Editing an antibody Fv against Pseudomonas PilZ

The starting design was an antibody Fv, made of heavy (HC) and light (LC) chain variable domains, modelled against the type IV pilus assembly protein PilZ from Pseudomonas.

Target sequence: MFTERRIERHQLPCYLKVFNRYTGQPIGFLGNVDEEGLMLISNLPLLVGPDFELQIKLPDQVINLTAACLWCHEDVTPGHYDSGFQLLHANVEYEHLVCALRDYFSFPMNESA

Starting design: VH: QVQLVQSGAEVKKPGSSVKVSCKASGGTSKKSWISWVRQAPGQGLEWMGWIIPHYGSTNYAQKFQGRVIITADESSNTAYMELNSLKSEDTAVYYCAKQKIIPASDPDTPATRVFDIWGQGTMVTVSS VL: DIVLTQTPLSLPVSLGDQASISCRSSQSSVGSNGNNVVHWYLQKPGQSPKLLIYKTSNRFSGVPDRFSGSGSGTDFTLKISRVEAEDLGVYFCSQYDQFPRATFGAGTKLELK

Backbone model:
């Protein structure tokens, strides 16, 4: 039996935790998302340039993606960092998440273009 | 349809600096990466660094760290490469090139990057 | 630092010959996320380099099918099945590391006998 899983807005936690796909270590929390990229919020600075293999674990599914870090800035709160990423590859579950979160956040991650 | 047009040839004295411009026409995305690559006469290609113009993020080859400054002015769609403390071995053609991300086609084939559009090159001659 | 070693450095040919150019990488992977790949560029006399082959074996737009790339691990090859006058110039292989920083081979000059 095939069931297409869709992520409904009311089922999402306030903050989605993001992990390194291979080590399992937490990296931070998902800030903003769209079809072309995402923002993470972390307590450690990230290197700008490298590709990151990222995983978002939901109660009934796992979202895998590859994204390149484009920038990393320390927040006004010391020890907190915001990082922007360009999406390189993701599974279809990521697209479903973006749709759900776009309605929830009400803004696109790529504001110019 | 993107074209990269560079500033003209320069002749410089040892110890001085040069700043080469690279203007993108035809519109580039907010997430575009511009690299600088040089080629000494009769020699191969040498990558110097990249910039992500919208964000100002840079990375330099270790050989040039401390001597190269790559900047961008997004309002004019222009990137710049400044090389300080010039020596005769810095005589070269300097290219700007646009990086294109080639997405992964499946989980086992990672994304990569290529230089799909190159400027015409800028000859910089360093002589006493 | 990645070192790409191209052989031969000079390849004299007659028009219509088959040509083969080798590129050997000092490293077998970037970040261990997948297979090692190289890219190939052609620089004709007095011109900027142009992309020919990406990800080892994929022809870039407009590149004739007489060009083919192959290889894996540390050893990569570019072949031209039938050399034409427009193919003369210097061929460079290229690779990225994890930062990502680009490296080029020293080049192979394809020239008439």
């Amino acid at each position: 039996m095939f069931t297409e899983r869709r992520i409904e807005r009311h089922q999402l936690p306030c903050y989605l935790k993001v992990f390194n796909r291979y080590t399992g270590q937490p990296i931070g929390f998902l800030g903003n998302v769209d079809e072309e990229g995402l923002m993470l919020i972390s307590n450690l600075p990230l290197l700008v340039g490298p590709d990151f293999e990222l995983q978002i674990k939901l109660p009934d599914q796992v979202i895998n993606l590859t994204a390149a870090c484009l920038w990393c800035h320390e927040d006004v709160t010391p020890g907190h960092y915001d990082s922007g990423f360009q999406l390189l590859h993701a599974n279809v579950e990521y697209e479903h998440l973006v749709c759900a979160l776009r309605d929830y956040f009400s803004f696109p991650m790529n504001e110019s273009a | 349809q993107v074209q990269l047009v560079q500033s003209g040839a320069e002749v410089k004295k040892p110890g001085s600096s040069v700043k080469v411009s690279c203007k993108a026409s035809g519109g580039t995305s907010k997430k575009s990466w511009i690299s600088w690559v040089r080629q000494a006469p009769g020699q191969g290609l040498e990558w110097m660094g990249w910039i992500i113009p919208h964000y100002g993020s840079t990375n330099y080859a270790q050989k040039f760290q401390g001597r190269v400054i790559i900047t961008a002015d997004e309002s004019s769609n222009t990137a710049y490469m400044e090389l300080n403390s010039l020596k005769s071995e810095d005589t070269a053609v300097y290219y700007c090139a646009k990086q294109k991300i080639i997405p992964a086609s499946d989980p086992d084939t990672p994304a990569t990057r290529v230089f799909d559009i190159w400027g015409q090159g800028t000859m910089v001659t360093v002589s006493s | 630092d990645i070192v790409l070693t191209q052989t031969p450095l000079s390849l004299p040919v007659s028009l219509g010959d088959q040509a083969s150019i080798s590129c050997r990488s000092s490293q077998s992977s970037v970040g261990s996320n997948g297979n090692n790949v190289v890219h190939w560029y052609l620089q004709k006399p007095g011109q900027s380099p142009k992309l020919l082959i990406y990800k080892t074996s994929n022809r870039f737009s407009g590149v004739p099918d007489r060009f083919s790339g192959s290889g894996s691990g540390t050893d990569f090859t570019l072949k031209i099945s039938r050399v034409e006058a427009e193919d003369l110039g210097v061929y460079f292989c290229s690779q990225y590391d994890q930062f990502p920083r680009a490296t080029f081979g020293a080049g192979t000059k394809l020239e008439l006998k």

Numbering runs sequentially along each chain rather than following an antibody scheme, and residues without an HC or LC label belong to the target. All structures were predicted, and each effect came from comparing modelled interfaces, with nothing measured.

The Fv sat mainly on its heavy chain. HC Lys31, Trp33, Ile52, Tyr55 and Ser57 gathered around the target's Leu70, while HC Trp33, HC Trp50 and LC Pro100 lay against Gly49. In CDR-H3, HC Ile101 and Ala111 met Leu88, HC Ala104 met His89, and HC Arg113 formed a salt bridge with Asp51.

1. The first candidate combined HC Ile52→Ala and HC Ala111→Gly, at positions that had rested against Leu70 and Leu88, respectively. Predicted binding was far weaker, and the start remained the running best. The Fv could not be placed reliably. Both edits removed carbon beside a target leucine, so lost hydrophobic contact was a plausible cause.

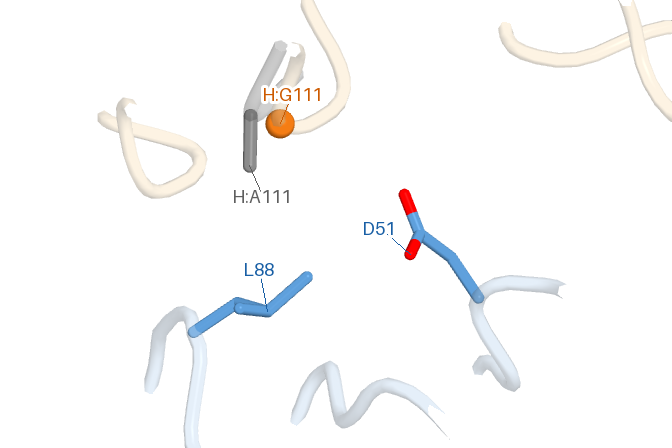
HC Ala111→Gly overlaid on the earlier pose near Asp51 and Leu88, with the old side chain gray, the new one orange and target residues blue. The close-ups each come from a single predicted structure, whose polar contacts are dashed; the text goes by what most predictions agree on, which may be fewer bonds.

2. HC Lys31→Asn was paired with HC Tyr55→Phe. The lysine had hydrogen-bonded to the Glu36 backbone and touched Leu70 and Gln86, and the tyrosine had lain against Leu70 and Trp71. Predicted affinity increased, making this the running best. Both new side chains kept the packing, but the Glu36 bond disappeared, as did the contact between HC Ala104 and His89. Those interactions seemed dispensable, although the contacts did not explain the gain.

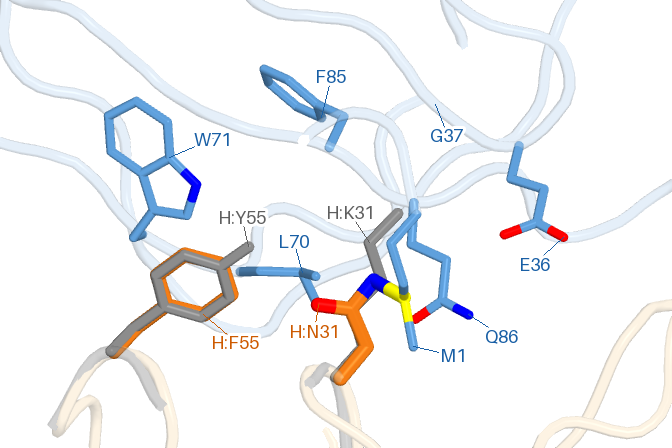
HC Lys31→Asn and HC Tyr55→Phe among target residues including Glu36, Leu70, Trp71 and Gln86.

3. HC Ala111→Gly and LC Pro100→Tyr changed residues adjoining Leu88 and Gly49, respectively. Computed binding went down sharply, and the pair was dropped. With no dependable model of the complex, either lost packing on Leu88 or crowding by the tyrosine ring could have been responsible.

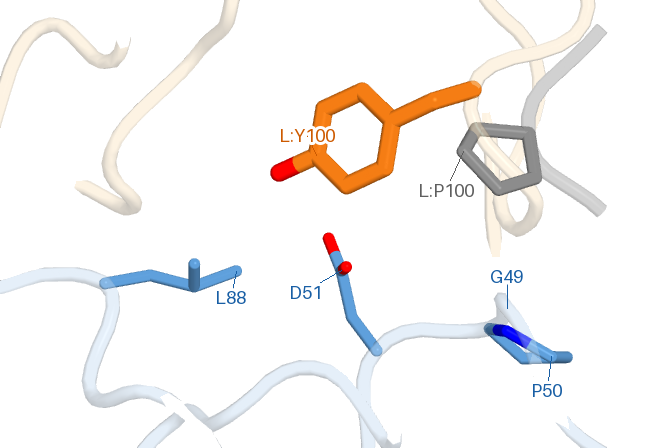
LC Pro100→Tyr overlaid on the earlier pose near Gly49, Pro50 and Asp51.

4. This candidate carried HC Ile52→Leu and HC Phe55→Met. Both old residues had touched Leu70, and the phenylalanine also Trp71. The pair was predicted to be strongly deleterious and was not kept. Its position on the target was uncertain. Since both replacements were hydrophobic, the patch may have needed particular shapes, such as isoleucine's early branch or a flat ring.

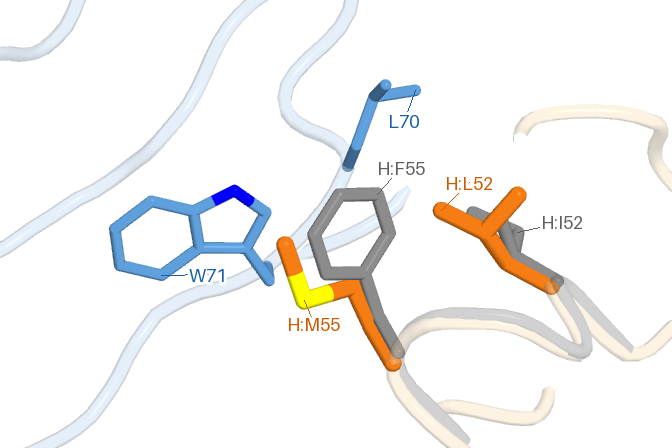
HC Ile52→Leu and HC Phe55→Met overlaid on the earlier pose beside Leu70 and Trp71.

5. HC Asn31→Leu accompanied HC Ala111→Phe. The asparagine had met Leu70 and Gln86, and the alanine Leu88. Predicted affinity decreased greatly, leaving candidate 2 the running best. No trustworthy pose emerged. A phenyl ring may not have fitted where a methyl group had, or leucine may have suited the polar Gln86 poorly.

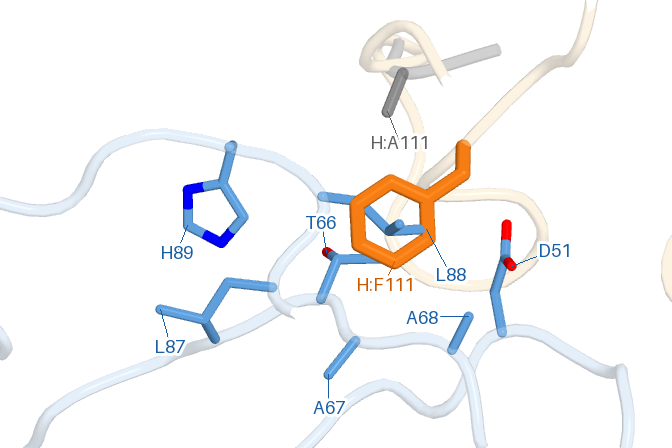
HC Ala111→Phe overlaid on the earlier pose near Asp51, Ala68 and Leu88.

6. LC Gln98→Ser and LC Phe99→Gln altered CDR-L3. The glutamine had only grazed Pro50 and Asp51, and the phenylalanine had brushed Val48, Gly49 and Pro50. The edits were predicted to be highly damaging and were discarded. The model gave no secure placement. Such light contacts hardly explained the loss, though the old residues may have supported the loop's shape.

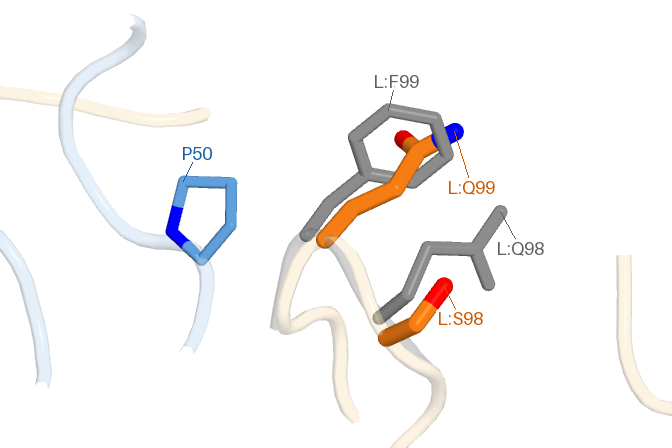
LC Gln98→Ser and LC Phe99→Gln overlaid on the earlier pose near Pro50.

7. HC Phe55→Ile was tried with HC Ala111→Phe, replacing the ring against Leu70 and Trp71 and the methyl group against Leu88. Predicted binding was much weaker, so the running best stood. The binding orientation was unresolved. Each edit echoed an earlier loss, by removing the ring at HC 55 or enlarging HC 111, and their effects could not be separated.

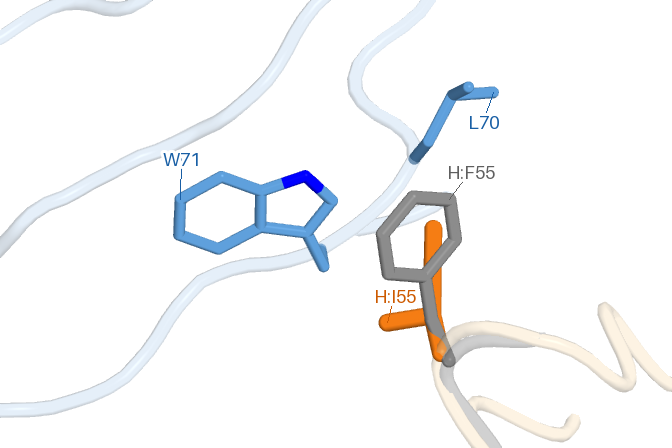
HC Phe55→Ile overlaid on the earlier pose beside Leu70 and Trp71.

8. HC Phe55→Leu came with LC Phe99→Tyr. The HC ring had covered Leu70 and Trp71, while the LC ring had skimmed Val48 through Pro50. Computed binding fell steeply, and neither edit was retained. No convincing complex was obtained. Leucine, like methionine and isoleucine, may have been a poor substitute for a ring beside Trp71, but the added LC hydroxyl could also have interfered.

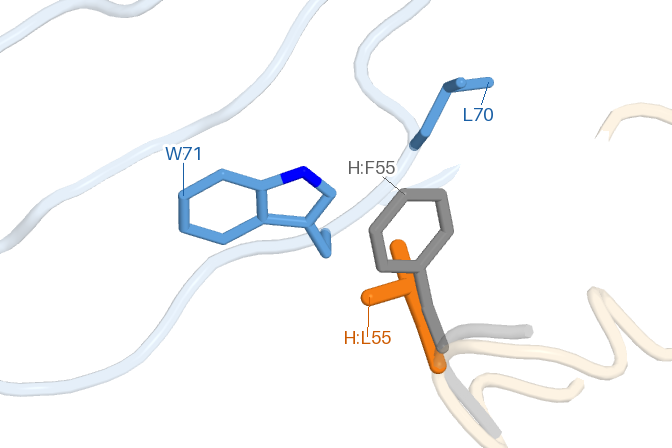
HC Phe55→Leu overlaid on the earlier pose beside Leu70 and Trp71.

9. HC Phe55→Tyr restored the original residue against Leu70 and Trp71, while HC Pro107→Val replaced a proline with no consistent target contact. The combination was predicted to be advantageous and became the running best. The tyrosine kept the same partners, and the valine found none that lasted, so contacts did not account for the gain. Removing proline may have let CDR-H3 settle differently. Both aromatic residues at HC 55 had now appeared in improved candidates.

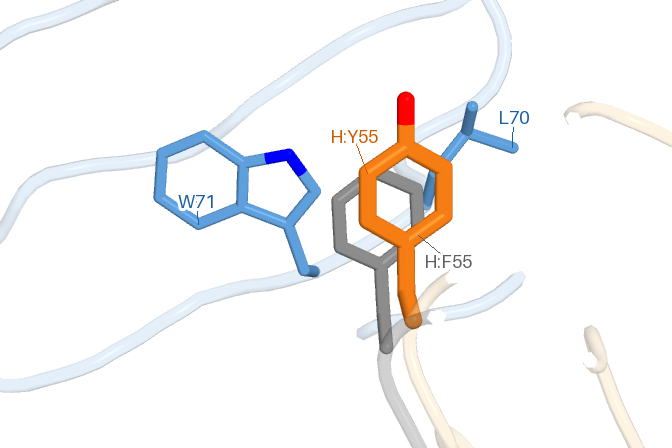
HC Phe55→Tyr beside Leu70 and Trp71.

10. HC Thr109→Val and LC Tyr96→His changed residues that had no persistent contact with PilZ. Predicted affinity dropped a long way, and candidate 9 stayed the running best. The pose was unreliable, and no lost target contact explained why. The edits may have disturbed the loops or the packing between the chains.

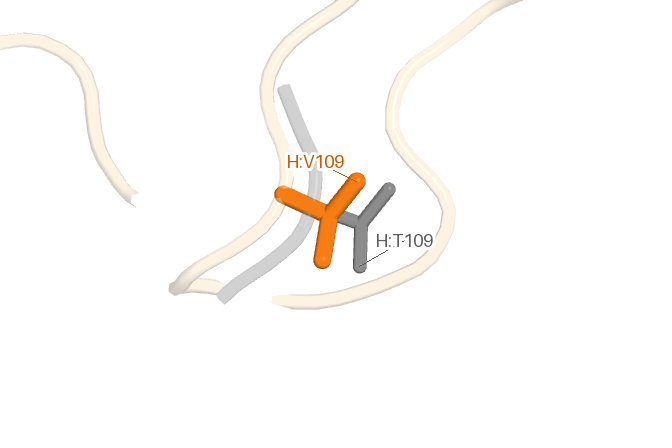
HC Thr109→Val overlaid on the earlier pose, with no target residue near enough to draw.

11. HC Ser57→Asn was combined with LC Pro100→Tyr. The serine had hydrogen-bonded to the Leu70 backbone, and the proline had rested on Gly49. This candidate was predicted to be severely damaging and was set aside. Its contacts could not be assigned with confidence. The longer asparagine may have spoiled the hydrogen bond, or the tyrosine, shared with candidate 3, may have been too bulky.

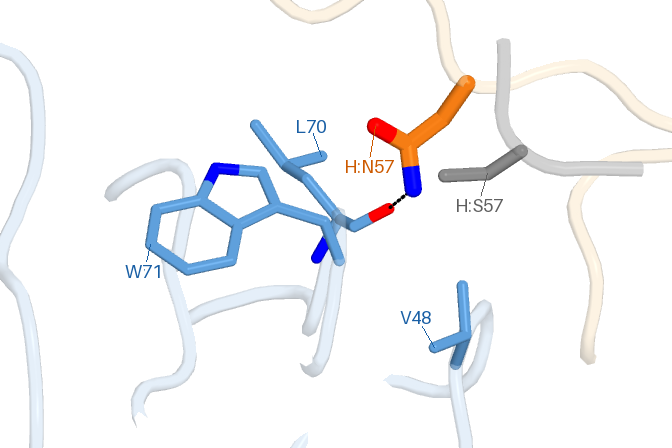
HC Ser57→Asn near Val48, Leu70 and Trp71.

12. The edits were HC Trp50→Thr and LC Asn33→Trp. The tryptophan had covered Val48 and Gly49, and the asparagine had touched Tyr22 and hydrogen-bonded to Glu53. Computed binding went down heavily, and the running best was unchanged. No credible placement was found. Losing a broad nonpolar surface or putting a large ring at a polar contact could each have caused this.

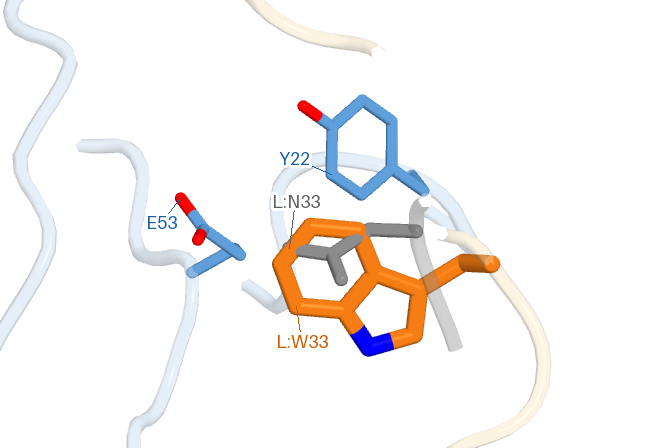
LC Asn33→Trp overlaid on the earlier pose near Tyr22 and Glu53.

13. HC Ala104→Gly was paired with LC Pro100→Gln. The alanine no longer had a regular target partner, and the proline lay against Gly49. Predicted binding was stronger, and this became the running best. LC Gln100 hydrogen-bonded to the Gly49 backbone, and HC Gly104 lightly touched Leu88 and His89. HC Val107 now packed against Asn64 and Leu65, and its backbone hydrogen-bonded to Thr66. Glycine may have freed the loop to reach this strand, while the flexible glutamine may have fitted where tyrosine could not. Neither edit could be credited alone.

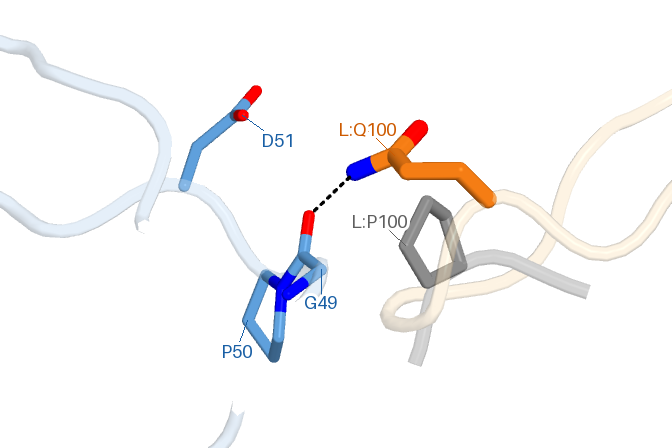
LC Pro100→Gln beside Gly49, Pro50 and Asp51.

14. HC Ser32→Asp and HC Ser105→Lys introduced charges at positions lacking stable target contacts. They were predicted to be neutral and were not carried forward. Neither side chain engaged PilZ steadily, which probably explained the small effect. A new backbone hydrogen bond between HC Gly104 and Leu88 brought no evident benefit.

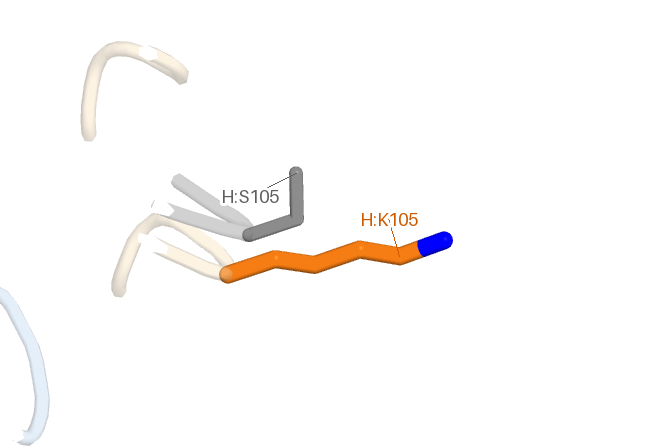
HC Ser105→Lys, with no target residue near enough to draw.

Candidate 13 was the best overall, carrying HC Lys31→Asn, HC Ala104→Gly, HC Pro107→Val and LC Pro100→Gln. Its predicted binding was far stronger than the start's, with moderate confidence in the interface.

Final design: VH: QVQLVQSGAEVKKPGSSVKVSCKASGGTSKNSWISWVRQAPGQGLEWMGWIIPHYGSTNYAQKFQGRVIITADESSNTAYMELNSLKSEDTAVYYCAKQKIIPGSDVDTPATRVFDIWGQGTMVTVSS VL: DIVLTQTPLSLPVSLGDQASISCRSSQSSVGSNGNNVVHWYLQKPGQSPKLLIYKTSNRFSGVPDRFSGSGSGTDFTLKISRVEAEDLGVYFCSQYDQFQRATFGAGTKLELK

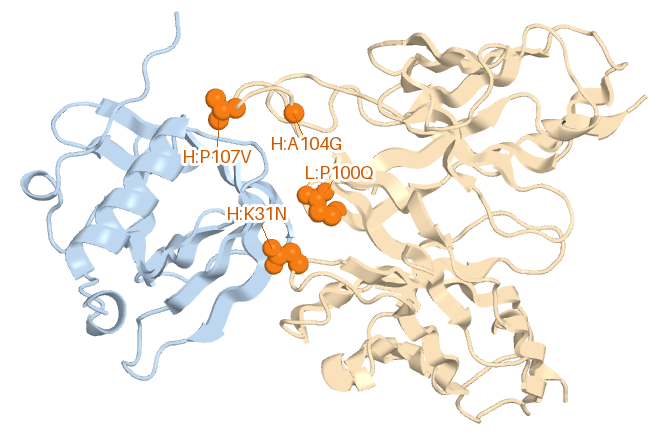
The final complex, with the target pale blue, the binder pale orange and side chains that differ from the start as orange spheres.

The predictions favored close packing around the target's Leu70 and Trp71, with tryptophan at HC 33, isoleucine at HC 52, an aromatic ring at HC 55, a hydrogen-bonding serine at HC 57 and asparagine at HC 31. The stretch from Leu47 to Pro50 was covered by HC Trp50 and LC Phe99, with LC Gln100 bonding to its backbone. Leu88 suited HC Ile101 and the small HC Ala111. A CDR-H3 containing HC Gly104 and Val107 reached Asn64 through Thr66 and His89, while HC Asp108 and Arg113 formed salt bridges with Arg21 and Asp51, respectively.

The predictions disfavored candidates with non-aromatic residues at HC 55, glycine or phenylalanine at HC 111, tyrosine at LC 100, or replacements for HC Trp50, Ile52, Ser57 or LC Phe99. Because all edits came in pairs, these preferences remained inferences rather than isolated effects.